# Reading a minibinder's interface with a molybdenum cofactor biosynthesis protein

The starting design is a 64-residue minibinder that lays its first helix across a mostly helical patch of a molybdenum cofactor biosynthesis protein from Natrialbaceae.

Target: MDVDDTDSDGGSEREPGTASDEGGEGTEGADRDATALDDGPDRPLGTAVVTIASSRSLDSDEAGEAIVTALEEAGHELATREHVSPDHDRVQSIVLRLIERDDVDVVITAGATSVEPDDVVIEAVEPLLDKELTAFQDLFTSMAYEEVGTRVLASRTLAGVSEGKPVFCLPGHADAARLGTESIILPEARNLVAVAAPVPEEGEEEEEDDEETDGTAETDDSSR

Starting binder: GLTAEEKRELKRLLRQVDRARRRAIARGEVTEEEAYPDPAEIPPGERPEYNRPLYDFDERVRAR

Structure prediction before any mutation:
Amino acid sequence: MDVDDTDSDGGSEREPGTASDEGGEGTEGADRDATALDDGPDRPLGTAVVTIASSRSLDSDEAGEAIVTALEEAGHELATREHVSPDHDRVQSIVLRLIERDDVDVVITAGATSVEPDDVVIEAVEPLLDKELTAFQDLFTSMAYEEVGTRVLASRTLAGVSEGKPVFCLPGHADAARLGTESIILPEARNLVAVAAPVPEEGEEEEEDDEETDGTAETDDSSR
Amino acid sequence: GLTAEEKRELKRLLRQVDRARRRAIARGEVTEEEAYPDPAEIPPGERPEYNRPLYDFDERVRAR
């Protein structure tokens, strides 16, 4: 592999272990009907949008509207839109249910992320994440600082992957939800969904022959 | 922080509790509001039994 690993090799040394092994995923694209190029350049993502707020603001859910508008302008689909109160257990329950839906690729929440006593979304969702995308908060803060200065101090966000699906928790103000969605989530969403997707698990184990045949035991432990 | 195994167990338990909670609501045994009580306001003896697995999980994690 590495013939002359001196610095004069100069040649085609691209060993940044690009996961050319994402191939395990490719064998199971059949769930897309496999007609032509199911991975065409512009496959819509199914998105769940959850607004977390007290119920008094139904007509004024401007953050949810900003997210949905941005999703649709980018060619994605709204799988569902939910409104829940800022309750720790309700938030955990709804996020896990949405992750289980086959028509949901991404979950985006808006609201209850600041530092008010009932702002529980980050604490409720963080334990559900298998991997955290810590750069999201850094990007959000950098961009939002240009708009609001040090007021960004109370603006908390969370991003990660749970069971192969990206999850994002945004502040509840429309400008912040739009910023996170349009400037950070949407530019990266298709790639994140693709690289995070789980590998289908069944099928090949049906040929496993773990059944010992019947009772004549000539055990031999010479395997190495 | 939770280990990867603890996160998997947590999510399994949360789903189990959510299913039991939804059944209790559907059967009229609790209202939606009663199903999500404020822990600080509920005496220990009045918490729904379907939450027990989560409390046991929390105790095991704290004891390690």
């Amino acid at each position: 592999m590495d013939v002359d690993d001196t610095d004069s090799d100069g040649g085609s040394e691209r060993e940044p272990g690009t996961a050319s092994d994402e191939g395990g995923e490719g064998t199971e694209g059949a769930d897309r009907d496999a007609t032509a190029l199911d991975d065409g350049p512009d496959r819509p993502l199914g998105t769940a949008v959850v607004t977390i707020a007290s119920s008094r603001s139904l007509d004024s859910d401007e953050a949810g509207e900003a997210i949905v508008t941005a999703l649709e302008e980018a060619g994605h689909e709204l799988a569902t839109r939910e409104h829940v109160s800022p309750d720790h257990d309700r938030v955990q329950s709804i996020v896990l249910r949405l992750i289980e839906r086959d028509d949901v690729d991404v979950v985006i929440t808006a609201g209850a992320t600041s530092v008010e006593p009932d702002d529980v979304v980050i604490e409720a969702v963080e334990p559900l994440l298998d991997k955290e995308l810590t750069a999201f908060q850094d990007l959000f803060t950098s961009m939002a600082y240009e708009e609001v200065g040090t007021r960004v101090l109370a603006s908390r966000t969370l991003a990660g992957v749970s069971e192969g699906k990206p999850v994002f928790c945004l502040p509840g103000h429309a400008d912040a939800a739009r910023l996170g969605t349009e400037s950070i989530i949407l530019p990266e969403a298709r790639n994140l969904v693709a690289v995070a997707a789980p590998v289908p698990e069944e099928g090949e184990e049906e040929e496993e022959d773990d059944e010992e045949t019947d009772g004549t035991a000539e055990t031999d432990d010479s395997s190495r | 922080g939770l280990t990867a195994e603890e996160k998997r167990e947590l999510k399994r338990l949360l789903r189990q509790v959510d299913r039991a909670r939804r059944r209790a609501i559907a059967r009229g045994e609790v209202t939606e509001e009663e199903a999500y009580p404020d822990p600080a306001e509920i005496p220990p003896g009045e918490r729904p039994e379907y939450n027990r697995p989560l409390y046991d999980f929390d105790e095991r994690v704290r004891a390690r």

Every residue numbered above 64 here is the target's, and the rest are the binder's. Binder K11 and R15 reach acidic residues, L14 rests on L96, and D18 pairs with R97. From the second helix, E32 and Y36 meet R90.

All structures and binding changes are computed, and none has been measured. Each step mutates the incumbent, the best design so far.

## 1. K11→R/D18→T

K11 forms salt bridges with D130 and E163, while D18 bonds to S93 and R97. What happens with arginine and threonine instead?

Predicted binding is sharply reduced, and no reliable pose emerges. Threonine cannot keep the R97 salt bridge, which may be the cost.

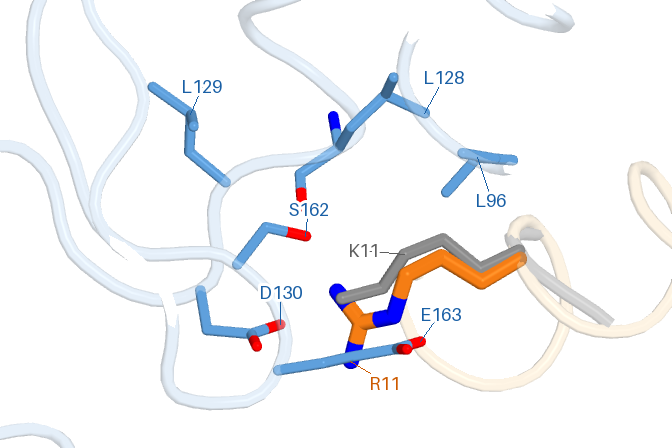
K11→R overlaid on the earlier pose near D130 and E163, with the old side chain gray, the new orange and target residues blue. Throughout, dashed lines are the polar contacts of just the one model drawn; the text counts only contacts that most of the models share.

## 2. K7→R/D18→Y

K7 hydrogen-bonds to the L129 backbone. How does arginine fare there, with tyrosine facing R97?

The calculation strongly disfavors the pair. R7 adds a bond to the P127 backbone and Y18 hydrogen-bonds to R97, but the binder shifts and R15 leaves L96. A bulky, neutral ring may be a poor substitute for aspartate.

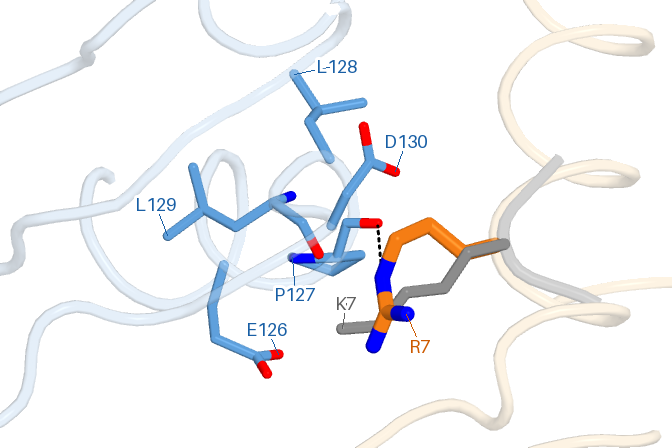
K7→R beside target P127, L129 and D130.

## 3. R21→E/Y36→Q

R21 hydrogen-bonds to S93, and Y36 lies against D89 and R90. What follows from reversing one's charge and removing the other's ring?

Predicted binding falls steeply, leaving the placement uncertain. Repulsion between E21 and D89 could contribute, as could lost aromatic packing.

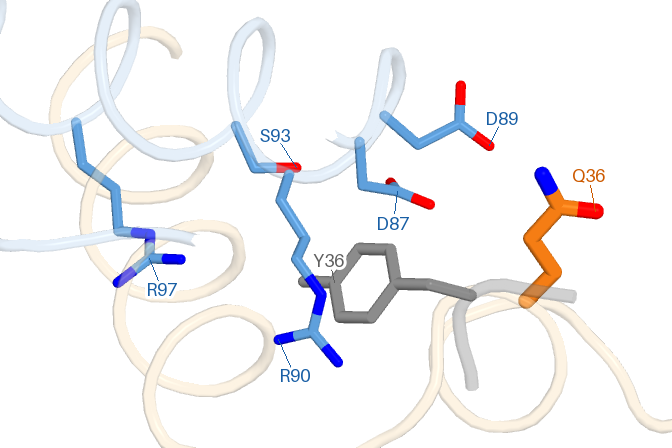
Y36→Q overlaid on the earlier pose near target D89 and R90.

## 4. L14→H/Y36→S

L14 nestles against Q92 and L96. Can histidine serve there, with serine replacing the ring beside R90?

This variant is heavily disfavored and has no dependable modelled pose. Both mutations trade packing surface for polarity, a plausible cause.

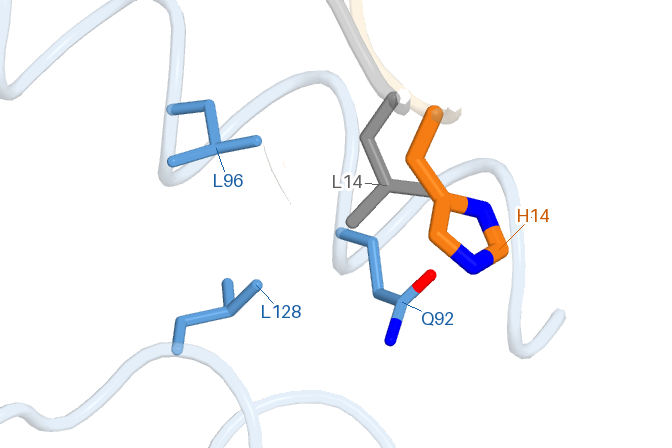
L14→H overlaid on the earlier pose near target Q92 and L96.

## 5. K7→W/D18→Q

What if tryptophan takes lysine's place at L129, and glutamine takes aspartate's at R97?

Predicted binding is greatly reduced, with no clear docking. All three variants lacking D18 have fared badly, suggesting that its charge matters, though each carries a second mutation.

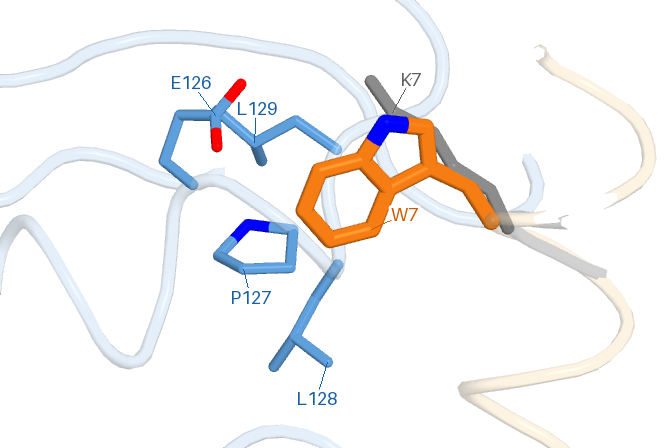
K7→W overlaid on the earlier pose near target P127 and L129.

## 6. L10→Y/E59→R

L10 grazes P127, while E59, in the third helix, has no lasting partner. What do tyrosine and arginine bring?

Predicted binding is essentially unchanged, so the starting design remains the incumbent. Y10 contacts P127 and hydrogen-bonds to Q92, but added contacts need not yield a net gain.

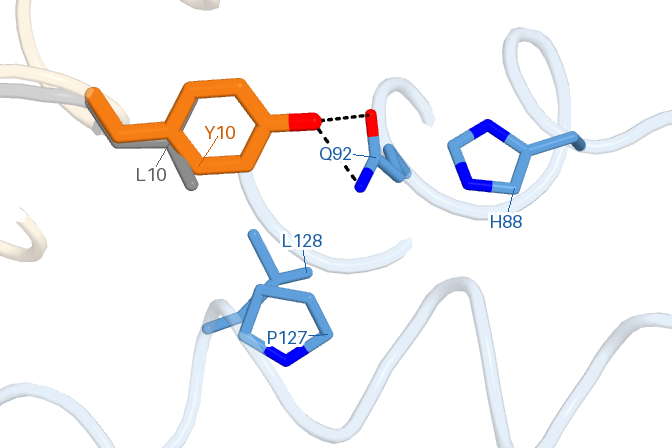
L10→Y beside target Q92 and P127.

## 7. P37→R/A40→R

Loop residues P37 and A40 make no sustained contact with the target. Do arginines there matter?

Predicted binding is improved, and this becomes the incumbent. Neither arginine settles on the target, although R21 gains a salt bridge to D89. Altered loop flexibility or charge may act indirectly.

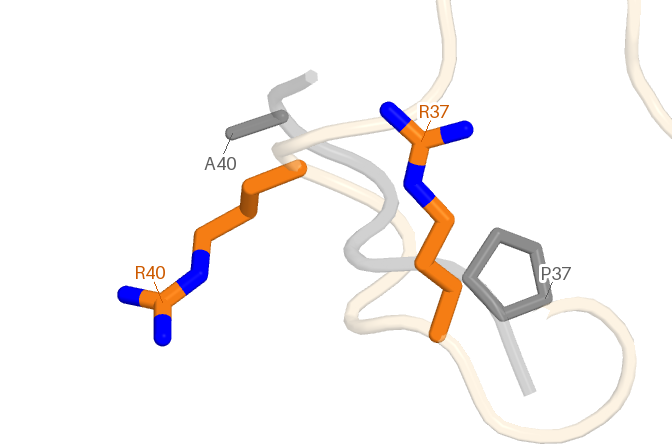
P37→R/A40→R, with no target residue near enough to draw.

## 8. A4→L/P39→R

A4, early in the first helix, and P39, in the loop, also lack steady partners. How do leucine and arginine compare?

The calculation favors the pair, and both are carried forward. L4 leans on D130, while R39 takes over from R21 in pairing with D89 and adds a backbone hydrogen bond. Either new contact could explain the gain.

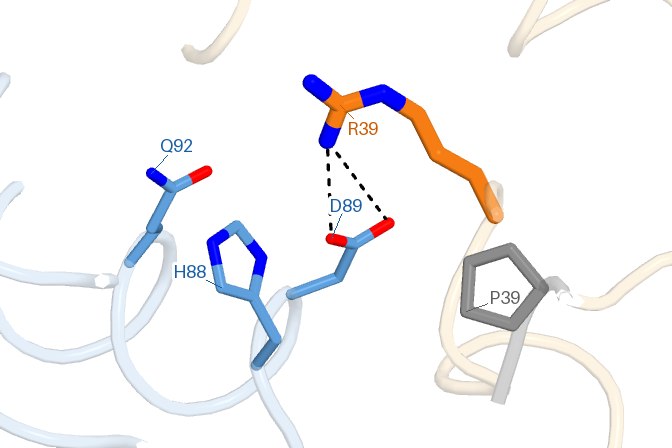
P39→R beside target H88, D89 and Q92.

## 9. K7→Q/Y36→D

K7 now pairs with E126 besides touching P127 and L129, and Y36 meets R90 and R97. Can glutamine and aspartate fill these roles?

Predicted binding drops far below the incumbent's, without a trustworthy pose. Losing the salt bridge, the ring or both is the likely reason.

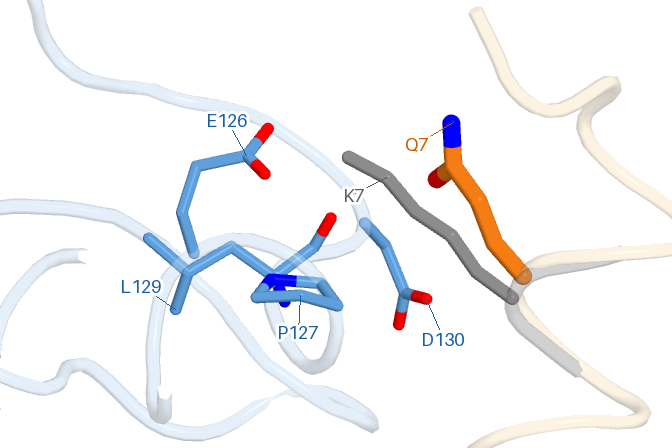
K7→Q overlaid on the earlier pose near target E126 and L129.

## 10. L4→K/K11→T

L4 touches D130, while K11 runs along L96 and L128 to reach D130, S162 and E163. What do lysine at 4 and threonine at 11 do?

Predicted binding is reduced. K4 only brushes D130, and T11 retains just L96. Threonine seems too short for this site and has no charge to offer its acids.

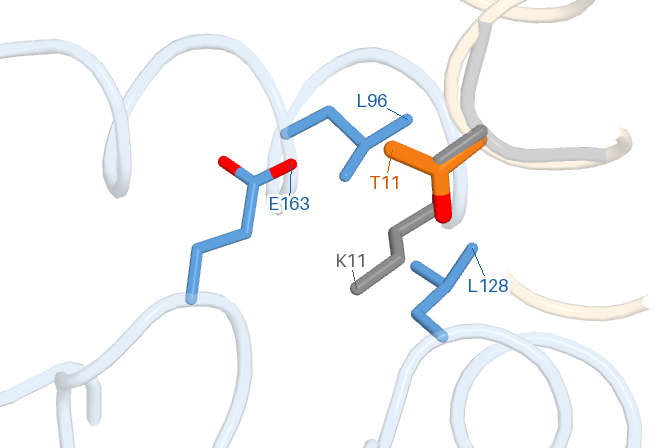
K11→T near target L96, L128 and E163, with the old binder overlaid on the new pose.

## 11. K7→L/R39→K

K7 pairs with E126, and R39 with D89. What if they become leucine and lysine?

The combination is strongly disfavored by the calculation. L7 touches D130, which L4 no longer does, and K39 scarcely reaches D89. The two missing salt bridges probably matter: keeping a positive charge at 39 does not preserve its pairing.

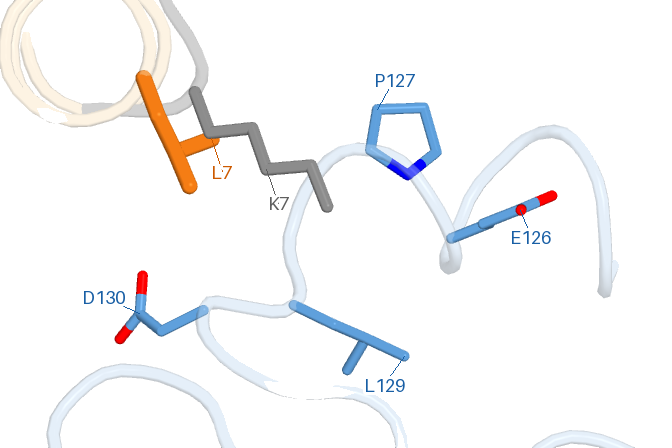
K7→L beside target E126 and D130.

## 12. K11→R/L14→I

Both K11 and L14 rest on L96. How do their close chemical relatives behave?

Predicted binding is about unchanged, and the incumbent stays. R11 keeps both salt bridges without the S162 hydrogen bond, and I14 retains leucine's partners. This tolerance points toward D18→T as the trouble in step 1, although the background differs.

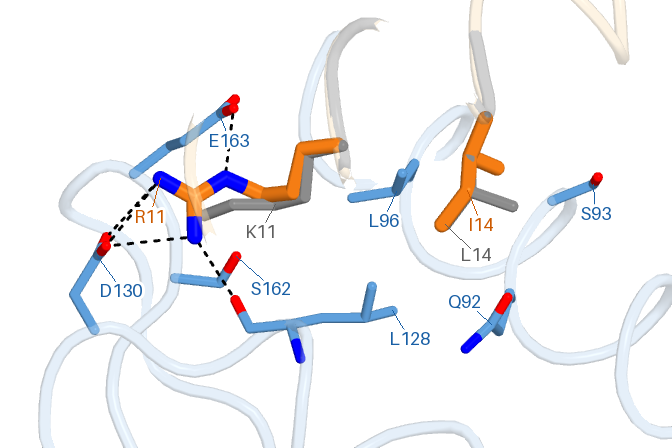
K11→R/L14→I near target Q92, L96, D130 and E163, with the old binder overlaid on the new pose.

## 13. L14→I/A20→L

A20 has no regular target contact. What happens when leucine there accompanies isoleucine at the Q92 and L96 site?

A large loss in predicted binding follows, with a different pose. I14 still meets both residues and L20 finds no partner, so their contacts do not explain it. Step 12 casts suspicion on the added bulk at 20.

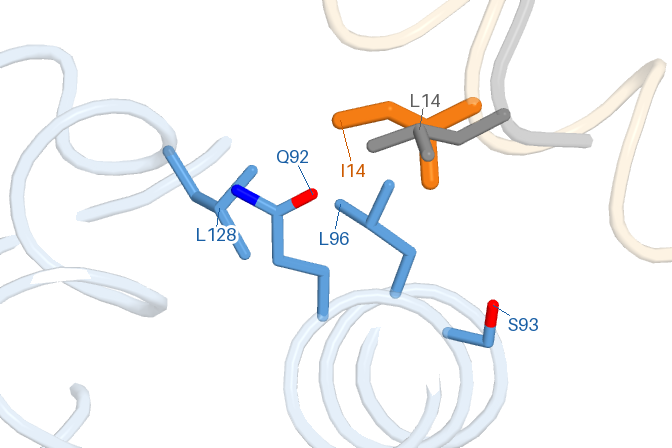
L14→I beside target Q92 and L96.

## 14. E33→M/D38→L

E33 skims R90, and D38 sits near the similarly charged D89. What comes of making both hydrophobic?

The calculation disfavors this by a wide margin. Neither newcomer engages the target, the binder shifts, and L14 loses Q92. Perhaps these acids help position the second helix and loop.

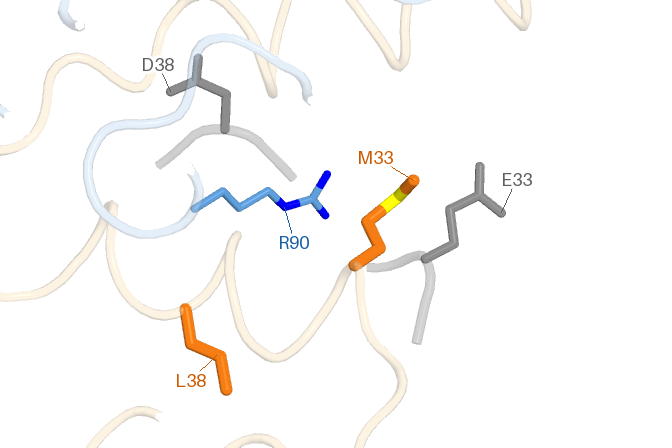
E33→M/D38→L with target R90, the old binder overlaid on the new pose.

## 15. L14→I/N51→T

N51, in the third helix, holds no stable target contact. How does threonine there combine with isoleucine against Q92 and L96?

Predicted binding is improved, and both mutations are kept. I14 has the same partners and T51 has none, while K7 and D18 add packing and R21 regains D89. Since isoleucine brought no gain in its earlier pairings, T51 or the combination may subtly adjust the fit.

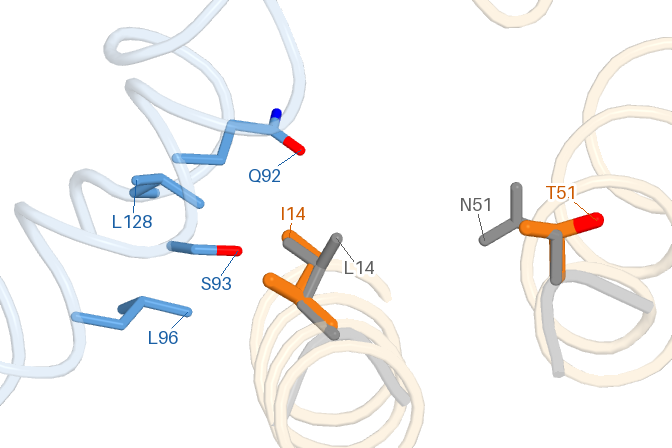
L14→I/N51→T with target Q92, S93 and L96.

## What the target asks of a binder

The best design overall carries A4→L/L14→I/P37→R/P39→R/A40→R/N51→T, and its predicted binding is greatly improved over the start.

Final binder: GLTLEEKRELKRLIRQVDRARRRAIARGEVTEEEAYRDRREIPPGERPEYTRPLYDFDERVRAR

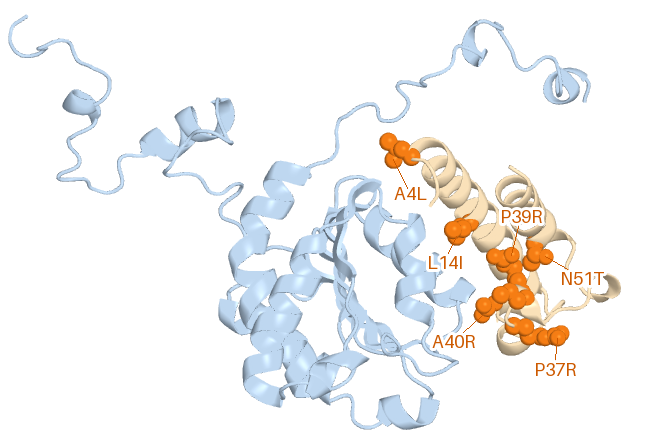
The final complex, with the target pale blue, the binder pale orange and mutated side chains as orange spheres.

The predictions favor a first helix that matches the target's charges: lysine at 7 for E126, lysine or arginine at 11 for D130 and E163, and aspartate at 18 for R97. R15, never varied, pairs with E100 and E163. Leucine or isoleucine at 14 covers L96. Further along, the favored design meets R90 with E32 and Y36, and D89 with arginines at 21 and 39.

The calculation disfavors variants that neutralize 7, 11 or 18, put histidine at 14, remove the ring at 36, enlarge 20, or replace the acids at 33 and 38 with hydrophobic residues. Because every mutation came with a partner, each of these single-position preferences remains an inference.